Biochemist: The target is a bacterial DUF362 domain-containing protein: MEKEPVEVKIVTKCPPHGRCKMYSSVVWLIISTFRNVKISIIPSDFRGKDDPDGPCVIVNGEDIEPSNTIYVSGEDFINKLNAAGAIPYDGVSPDASVFDDIIEKCLE

The starting minibinder is: QKFPFVRELLEKKKKIIGRLKLYFSAMGVSEETIKKGEKEAVKLLLNGADAVDKEAVIDFEDNKRIIISVKSDGTIVFTFELVN

Structure prediction before any mutation:
Amino acid sequence: MEKEPVEVKIVTKCPPHGRCKMYSSVVWLIISTFRNVKISIIPSDFRGKDDPDGPCVIVNGEDIEPSNTIYVSGEDFINKLNAAGAIPYDGVSPDASVFDDIIEKCLE
Amino acid sequence: QKFPFVRELLEKKKKIIGRLKLYFSAMGVSEETIKKGEKEAVKLLLNGADAVDKEAVIDFEDNKRIIISVKSDGTIVFTFELVN
Repeated sequence: MEKEPVEVKIVTKCPPHGRCKMYSSVVWLIISTFRNVKISIIPSDFRGKDDPDGPCVIVNGEDIEPSNTIYVSGEDFINKLNAAGAIPYDGVSPDASVFDDIIEKCLE
Repeated sequence: QKFPFVRELLEKKKKIIGRLKLYFSAMGVSEETIKKGEKEAVKLLLNGADAVDKEAVIDFEDNKRIIISVKSDGTIVFTFELVN
């Protein structure tokens, strides 16, 4: 349907811990859920001059603001991706709890 | 002058390899796949600026692909794909 992918850029520090690890952990879930997303990780030490220092998630050039937490939650990911025009694969229903399960494992 | 440039390149190489390993490990990639990815990343990034517009492609289990690229401004990007 859409010709151009939704571009997701994650700027992380290395080693990835805390929020950096959370955001790195959901990469495969995002591209297995939405068929028109291009997702990249940029190590902050090698970021471009216009990239923020991170950790942050940027969708089509706009940072995702966490709504209820100090980190981007599954709901925040899904809401922002839907608003940007991301399209789930046929038969796939994006589920914030699946995202949150992965993210919360990074807290242990 | 020549020695400082070589030293800087070697330090960038070590730093890049360490970062790849940590990202791959955090994503559950096997040690065997990590070793293959390190070799490809070293080949790509050995020449610094000469790596611009070139890619290292690492295919691994479950049709997963990681593409390592260097932008013209020196940005290093890890792009993630599912191969069909």

Structural biologist: Every structure and binding effect here is predicted, and none is measured.

Biochemist: Would the binder bind better or worse after Y to N at position 23 and A to E at position 26, both in its first helix? Y23 hydrogen-bonds to target T12 and touches C14, I41 and P43, while A26 grazes P16.

Structural biologist: Neither, it should be similar in the prediction. N23 rests on target P16 and E26 brushes K21. The tyrosine seems dispensable despite its reach.

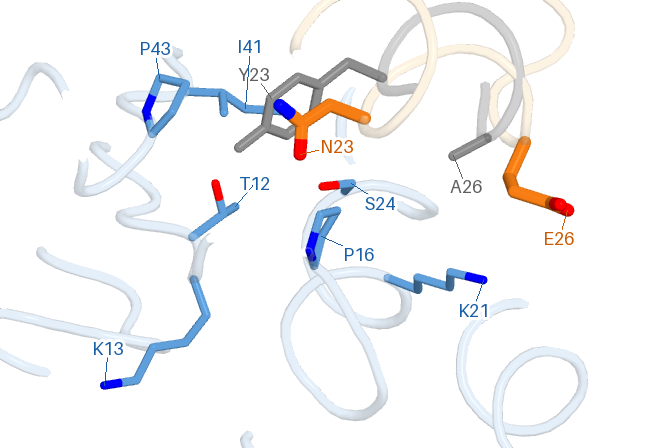
Y to N at position 23 and A to E at position 26 near target T12, P16 and K21, with old side chains gray, new ones orange and target residues blue. Throughout, dashed lines are the polar contacts of just the one model drawn; the text follows the consensus of the predictions, so the two can differ.

Biochemist: Binder F60, in the first strand, lies against target W28. Will F to L at position 60 let the binder engage more strongly?

Structural biologist: No, about as strongly, by prediction. Leucine still meets W28, so a nonaromatic hydrophobe appears sufficient.

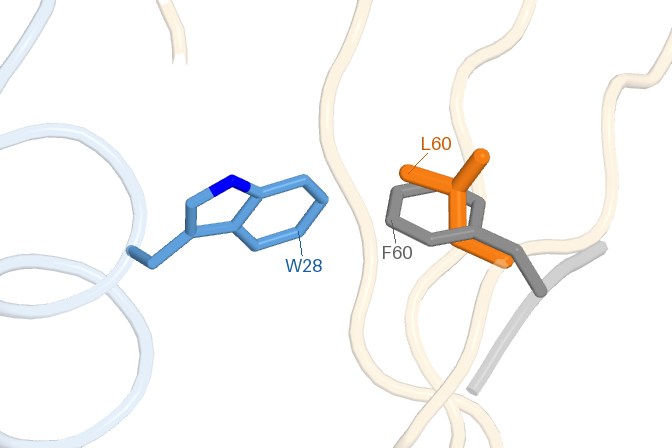
F to L at position 60 beside target W28.

Biochemist: What happens if we go with Y to S at position 23 and M to Q at position 27? Besides the tyrosine's contacts, that involves M27's light touch on target S24, W28 and I41.

Structural biologist: Predicted binding is roughly unchanged. S23 hardly reaches the target, while Q27 hydrogen-bonds to W28 and the S24 backbone, perhaps offsetting lost packing.

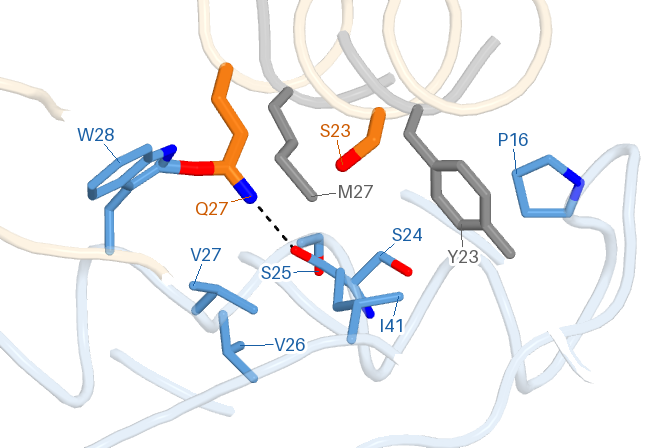
Y to S at position 23 and M to Q at position 27 near target S24, W28 and I41.

Biochemist: Assess K to W at position 15 with F to M at position 78. Helical K15 touches target F46. F78, in the third strand, pairs with target I41's backbone and contacts I41 and P43.

Structural biologist: Predicted affinity probably holds. M78 preserves those contacts, and W15 lies against target D45 and F46. Binder R19 loses its salt bridge to D45, possibly cancelling any gain.

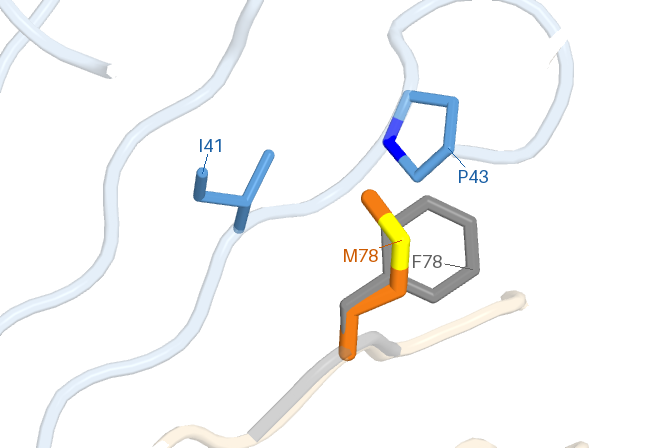
F to M at position 78 beside target I41 and P43.

Biochemist: If the binder carried Y to F at position 23 and I to M at position 66, would binding get stronger? Y23's hydroxyl would go, and second-strand I66 touches target W28.

Structural biologist: No, modelled binding stays about the same. F23 retains only target C14, and M66 has no stable contact. Neither the hydroxyl nor I66's packing looks essential.

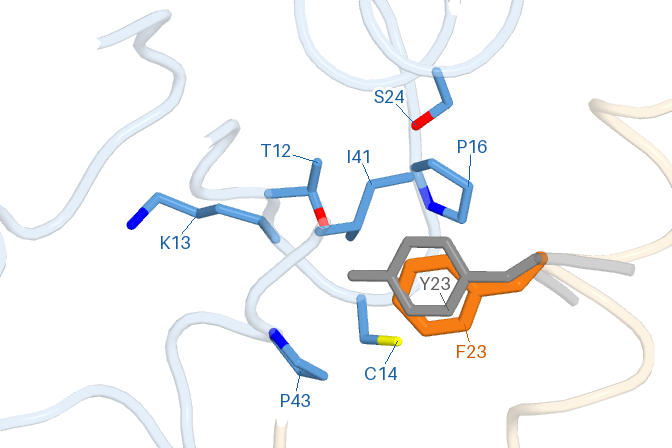
Y to F at position 23 near target T12, C14 and I41.

Biochemist: Do K to Y at position 64 and F to Y at position 80 do anything to binding? Second-strand K64 touches target W28. Third-strand F80 sits among target V27, W28, I39, S40 and I41, pairing with I39's backbone.

Structural biologist: Yes, they greatly weaken predicted binding, and no reliable bound arrangement emerges. A hydroxyl may be unwelcome in F80's largely nonpolar site, but Y64 could also be responsible.

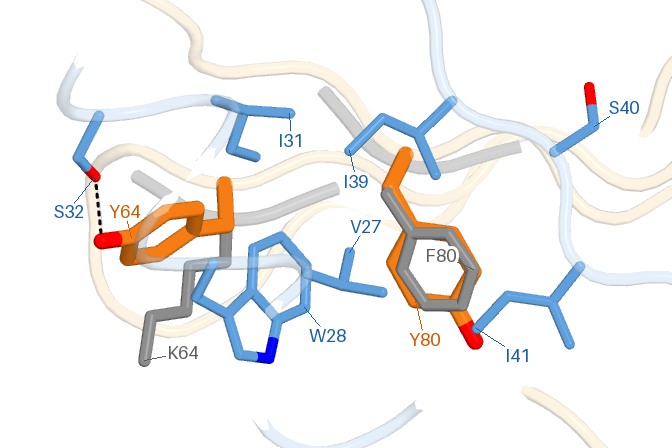
F to Y at position 80 and K to Y at position 64 near target V27, W28 and I39.

Biochemist: Better or worse after T to V at position 79? This third-strand threonine touches target K38 and hydrogen-bonds to S40.

Structural biologist: Similar, the prediction says. Valine only skims target I39 and S40, suggesting the hydrogen bond contributes little.

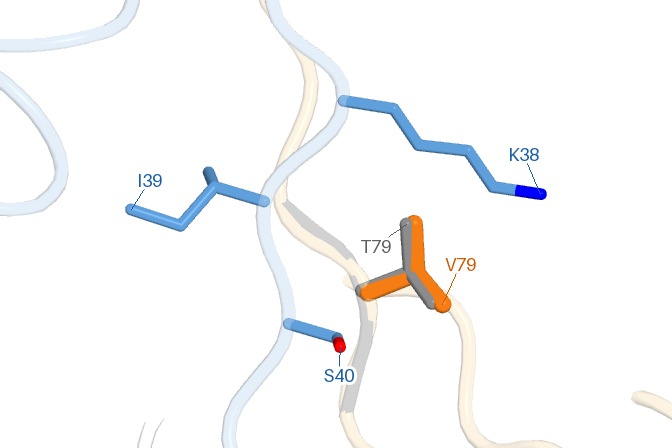
T to V at position 79 beside target K38, I39 and S40.

Biochemist: Will Y to V at position 23 strengthen engagement? Again, the tyrosine spans target T12, C14, I41 and P43.

Structural biologist: Yes, it is predicted to bind more strongly, and this variant becomes the incumbent. V23 contacts just target I41, and binder M27 settles against S24. A compact hydrophobe may fit I41 well, though the contacts don't fully explain the gain.

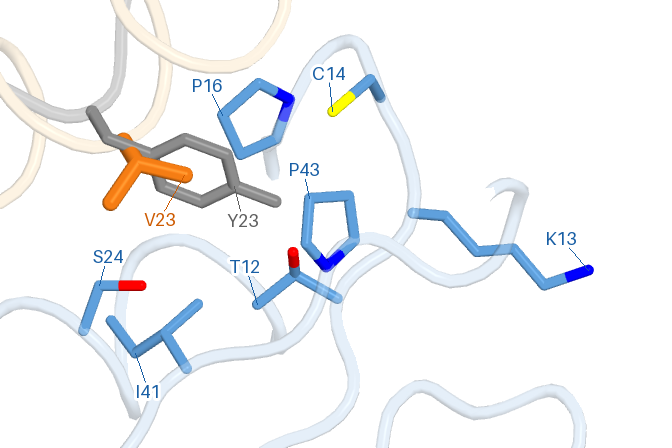
Y to V at position 23 near target T12, S24 and I41.

Biochemist: What happens with F to L at position 78 and F to Q at position 80? Both pair with the target strand, F78 covering its P43 and F80 its patch around V27 and W28.

Structural biologist: Predicted binding gets much weaker. The backbone bonds survive, but L78 trades target P43 for I41, and Q80 stops packing against I39 and S40. A polar amide probably suits that patch poorly, although L78 may share the blame.

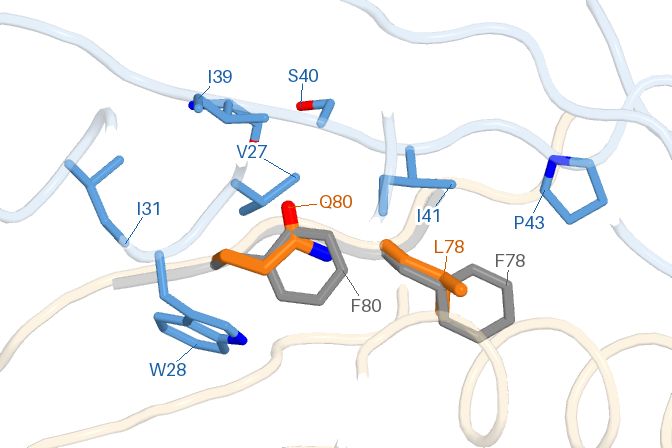
F to L at position 78 and F to Q at position 80 near target W28, I41 and P43.

Biochemist: Assess V to Q at position 23 with F to H at position 60. V23 touches target I41, and F60 touches W28.

Structural biologist: Likely neither a gain nor a loss in predicted affinity. Q23 keeps I41 and hydrogen-bonds to target T12 and S24, while H60 only grazes W28. Position 23 evidently need not be hydrophobic.

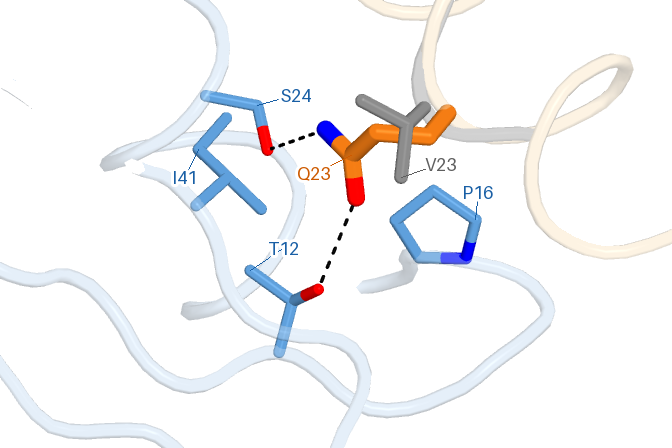
V to Q at position 23 near target T12, S24 and I41.

Biochemist: With A to V at position 26 and K to M at position 64, would binding get stronger? A26 brushes target K21 and S24, and K64 lies on W28.

Structural biologist: No, it is expected to weaken instead. V26 contacts target P16 and K21, and M64 still meets W28. The contacts don't explain the loss.

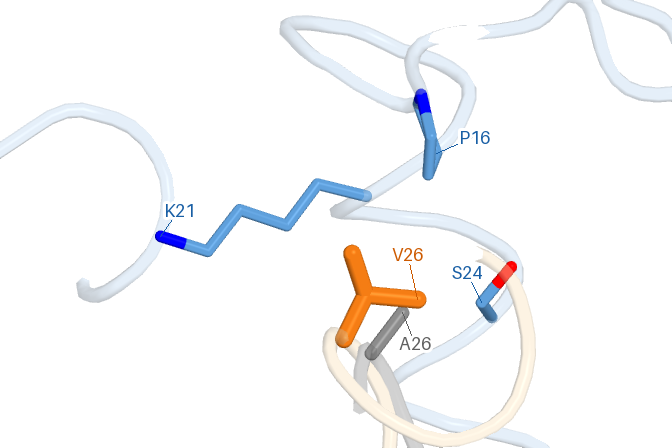
A to V at position 26 near target P16, K21 and S24.

Biochemist: Do T to S at position 75 and V to F at position 77 do anything? Both third-strand residues touch target I42, and T75 also meets R47 and hydrogen-bonds to G48's backbone.

Structural biologist: Yes, they weaken modelled binding. S75 keeps only R47, and F77 reaches nothing beyond I42. Losing threonine's grip on the loop could explain it, as could the ring's bulk.

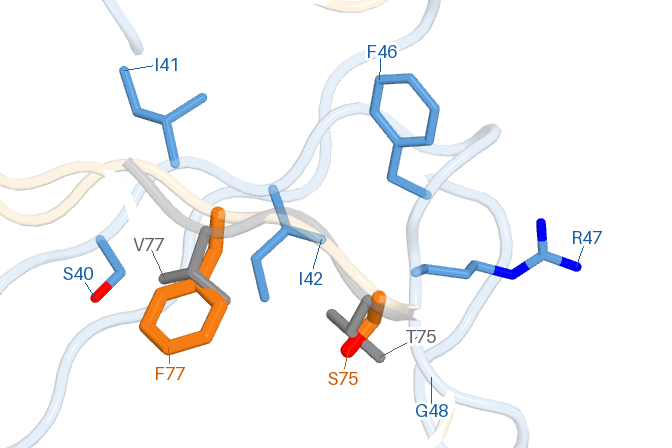
T to S at position 75 and V to F at position 77 near target I42, R47 and G48.

Biochemist: Better or worse after R to L at position 19 and F to E at position 80? Helical R19 forms a salt bridge with target D45 and touches C14, P43 and F46. F80 occupies the patch by target W28.

Structural biologist: Far worse, apparently, with no dependable complex predicted. Burying a carboxylate and removing the salt bridge are both plausible costs.

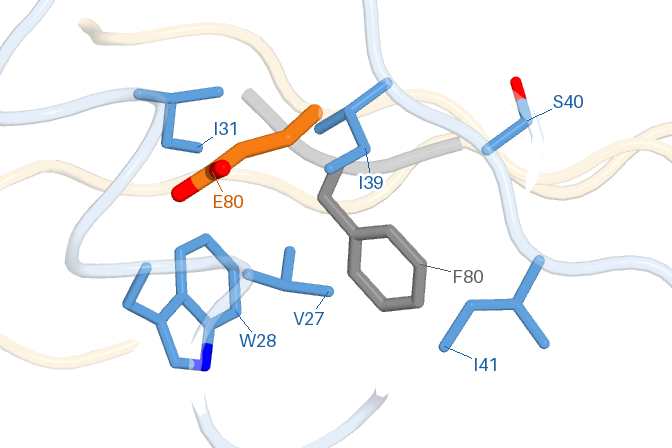
F to E at position 80 near target V27, W28 and I41, with the variant laid onto the earlier design's pose.

Biochemist: Will K to R at position 13 and L to E at position 22 strengthen engagement? In the first helix, K13 has no lasting target contact, while L22 touches target C14, P15 and P16.

Structural biologist: Yes, the prediction is stronger binding, so both mutations join V23 in the incumbent. R13 stays off the target, and E22 keeps C14 and P15. Glutamate may suit a partly exposed site, but no new bond explains the gain, and neither mutation is isolated.

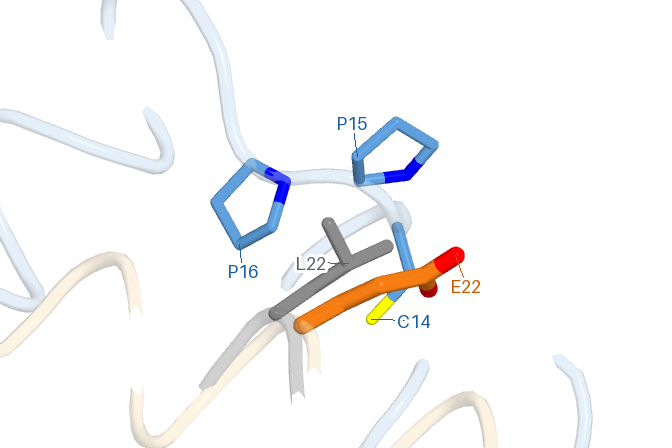
L to E at position 22 beside target C14, P15 and P16.

Biochemist: What happens with R to Q at position 19 and I to V at position 66? R19 bridges to target D45, and I66 touches W28.

Structural biologist: Predicted binding drops sharply. V66 keeps W28, while Q19 leaves D45 and F46 and hydrogen-bonds to target T12 and the backbone of target K13. Those neutral bonds seem a poor substitute, though V66 may contribute to the loss.

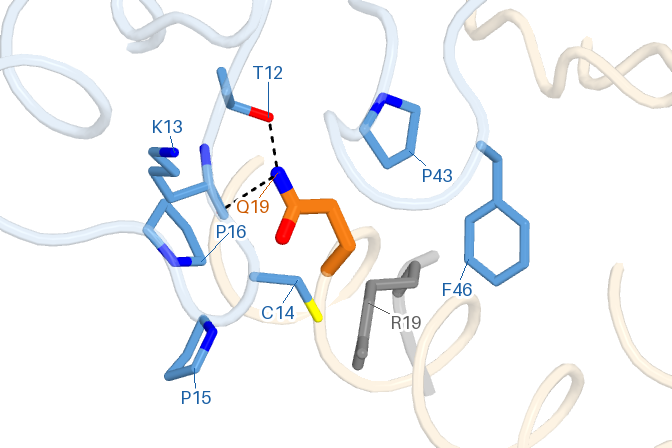
R to Q at position 19 near target T12, K13 and F46.

Biochemist: Assess A to T at position 26 with K to I at position 64. A26 now rests on target P16, and K64 on W28.

Structural biologist: Affinity probably holds in the model. T26 adds target K21, and I64 keeps W28, while binder L82 slips off that ring. Position 64 apparently doesn't require a charge.

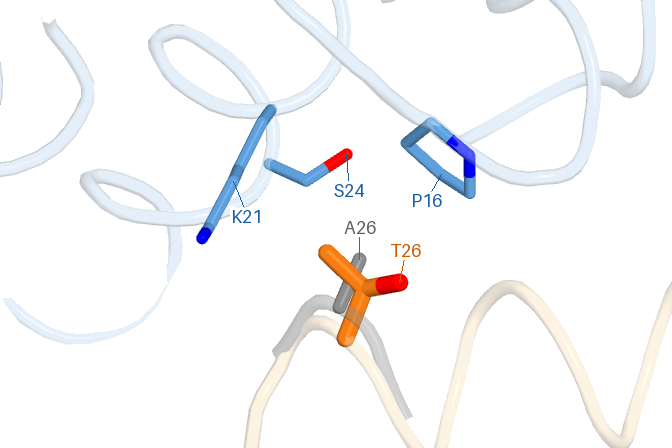
A to T at position 26 near target P16 and K21.

Biochemist: If the binder carried E to L at position 22 and K to M at position 64, would binding get stronger? E22 touches target C14 and P15, and K64 touches W28.

Structural biologist: No, predicted binding would weaken greatly. Both replacements keep those partners, so contacts offer no explanation. The result fits a preference for E22, but M64 also appears in an earlier weakened variant.

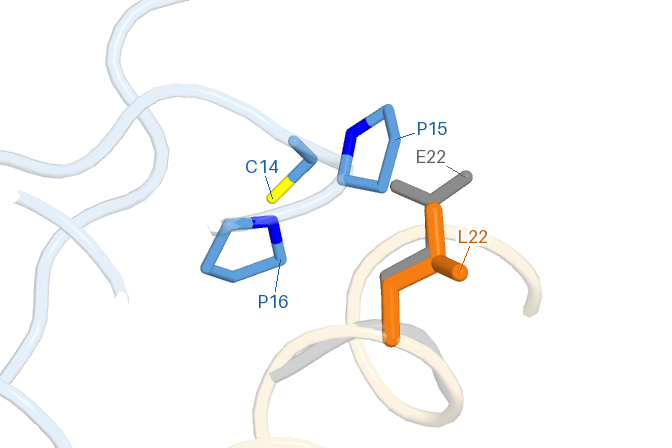
E to L at position 22 beside target C14 and P15.

Biochemist: Do R to Q at position 19 and K to E at position 35 do anything? R19 holds target D45, while K35, in the second helix, makes no consistent target contact.

Structural biologist: Yes, they weaken computed binding. Q19 keeps target C14 and P43 but loses D45 and F46, and E35 stays clear. Both variants with Q19 suffer, which points toward arginine's charge and reach.

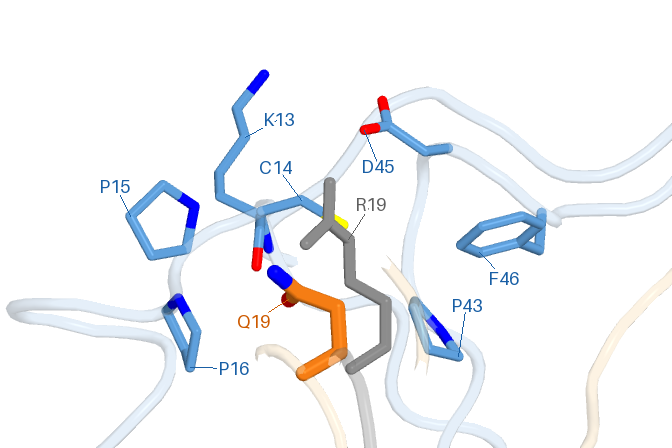
R to Q at position 19 near target C14, D45 and F46.

Biochemist: Better or worse after I to L at position 76? This third-strand residue lies against target F46 and pairs with its backbone.

Structural biologist: Worse, by prediction, although L76 keeps both interactions and adds target P43. Isoleucine's branching near the backbone may better support the strand.

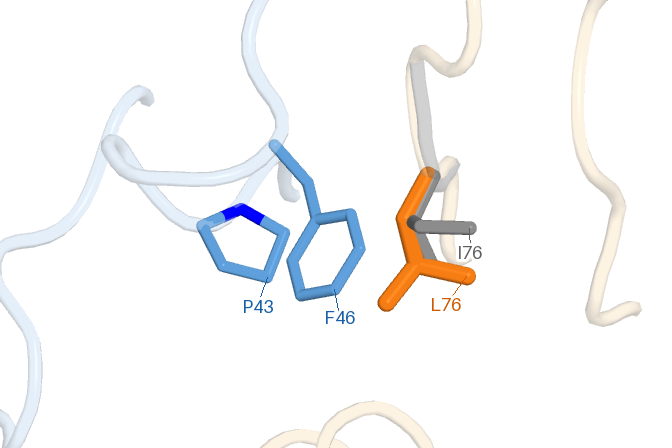
I to L at position 76 beside target P43 and F46.

Biochemist: Which design comes out best overall?

Structural biologist: The incumbent carrying R13, E22 and V23, with a confidently modelled interface and far better predicted binding than the start: QKFPFVRELLEKRKKIIGRLKEVFSAMGVSEETIKKGEKEAVKLLLNGADAVDKEAVIDFEDNKRIIISVKSDGTIVFTFELVN

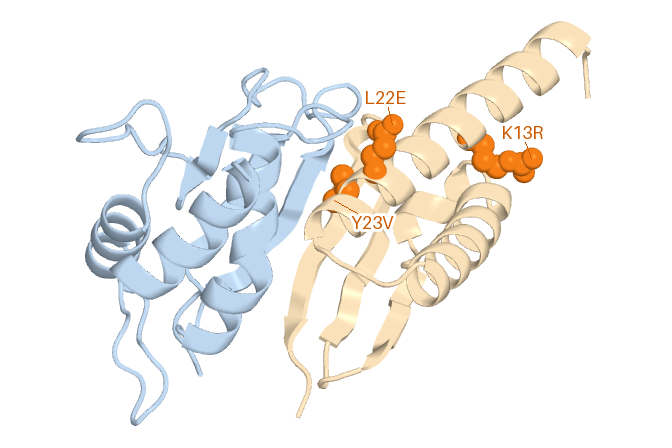
The final complex, with the target pale blue, the binder pale orange and side chains that differ from the start as orange spheres.

Biochemist: So what does this target want from a binder?

Structural biologist: The predictions favor a strand whose positions 76, 78 and 80 pair with the backbone of target F46, I41 and I39. They prefer isoleucine at 76 and phenylalanine at 80, accept phenylalanine or methionine at 78, and favor keeping T75 and V77 against target I42. On the helix, they favor arginine at 19 facing target D45, valine or glutamine at 23 against I41, and glutamate at 22 together with R13. Binder positions 60 and 66, beside target W28, are more forgiving, as is 79.

They discourage polar groups at 80, replacing R19, methionine at 64 and leucine at 76, though only the last is tested alone. Extra contacts are no guarantee of better predicted binding.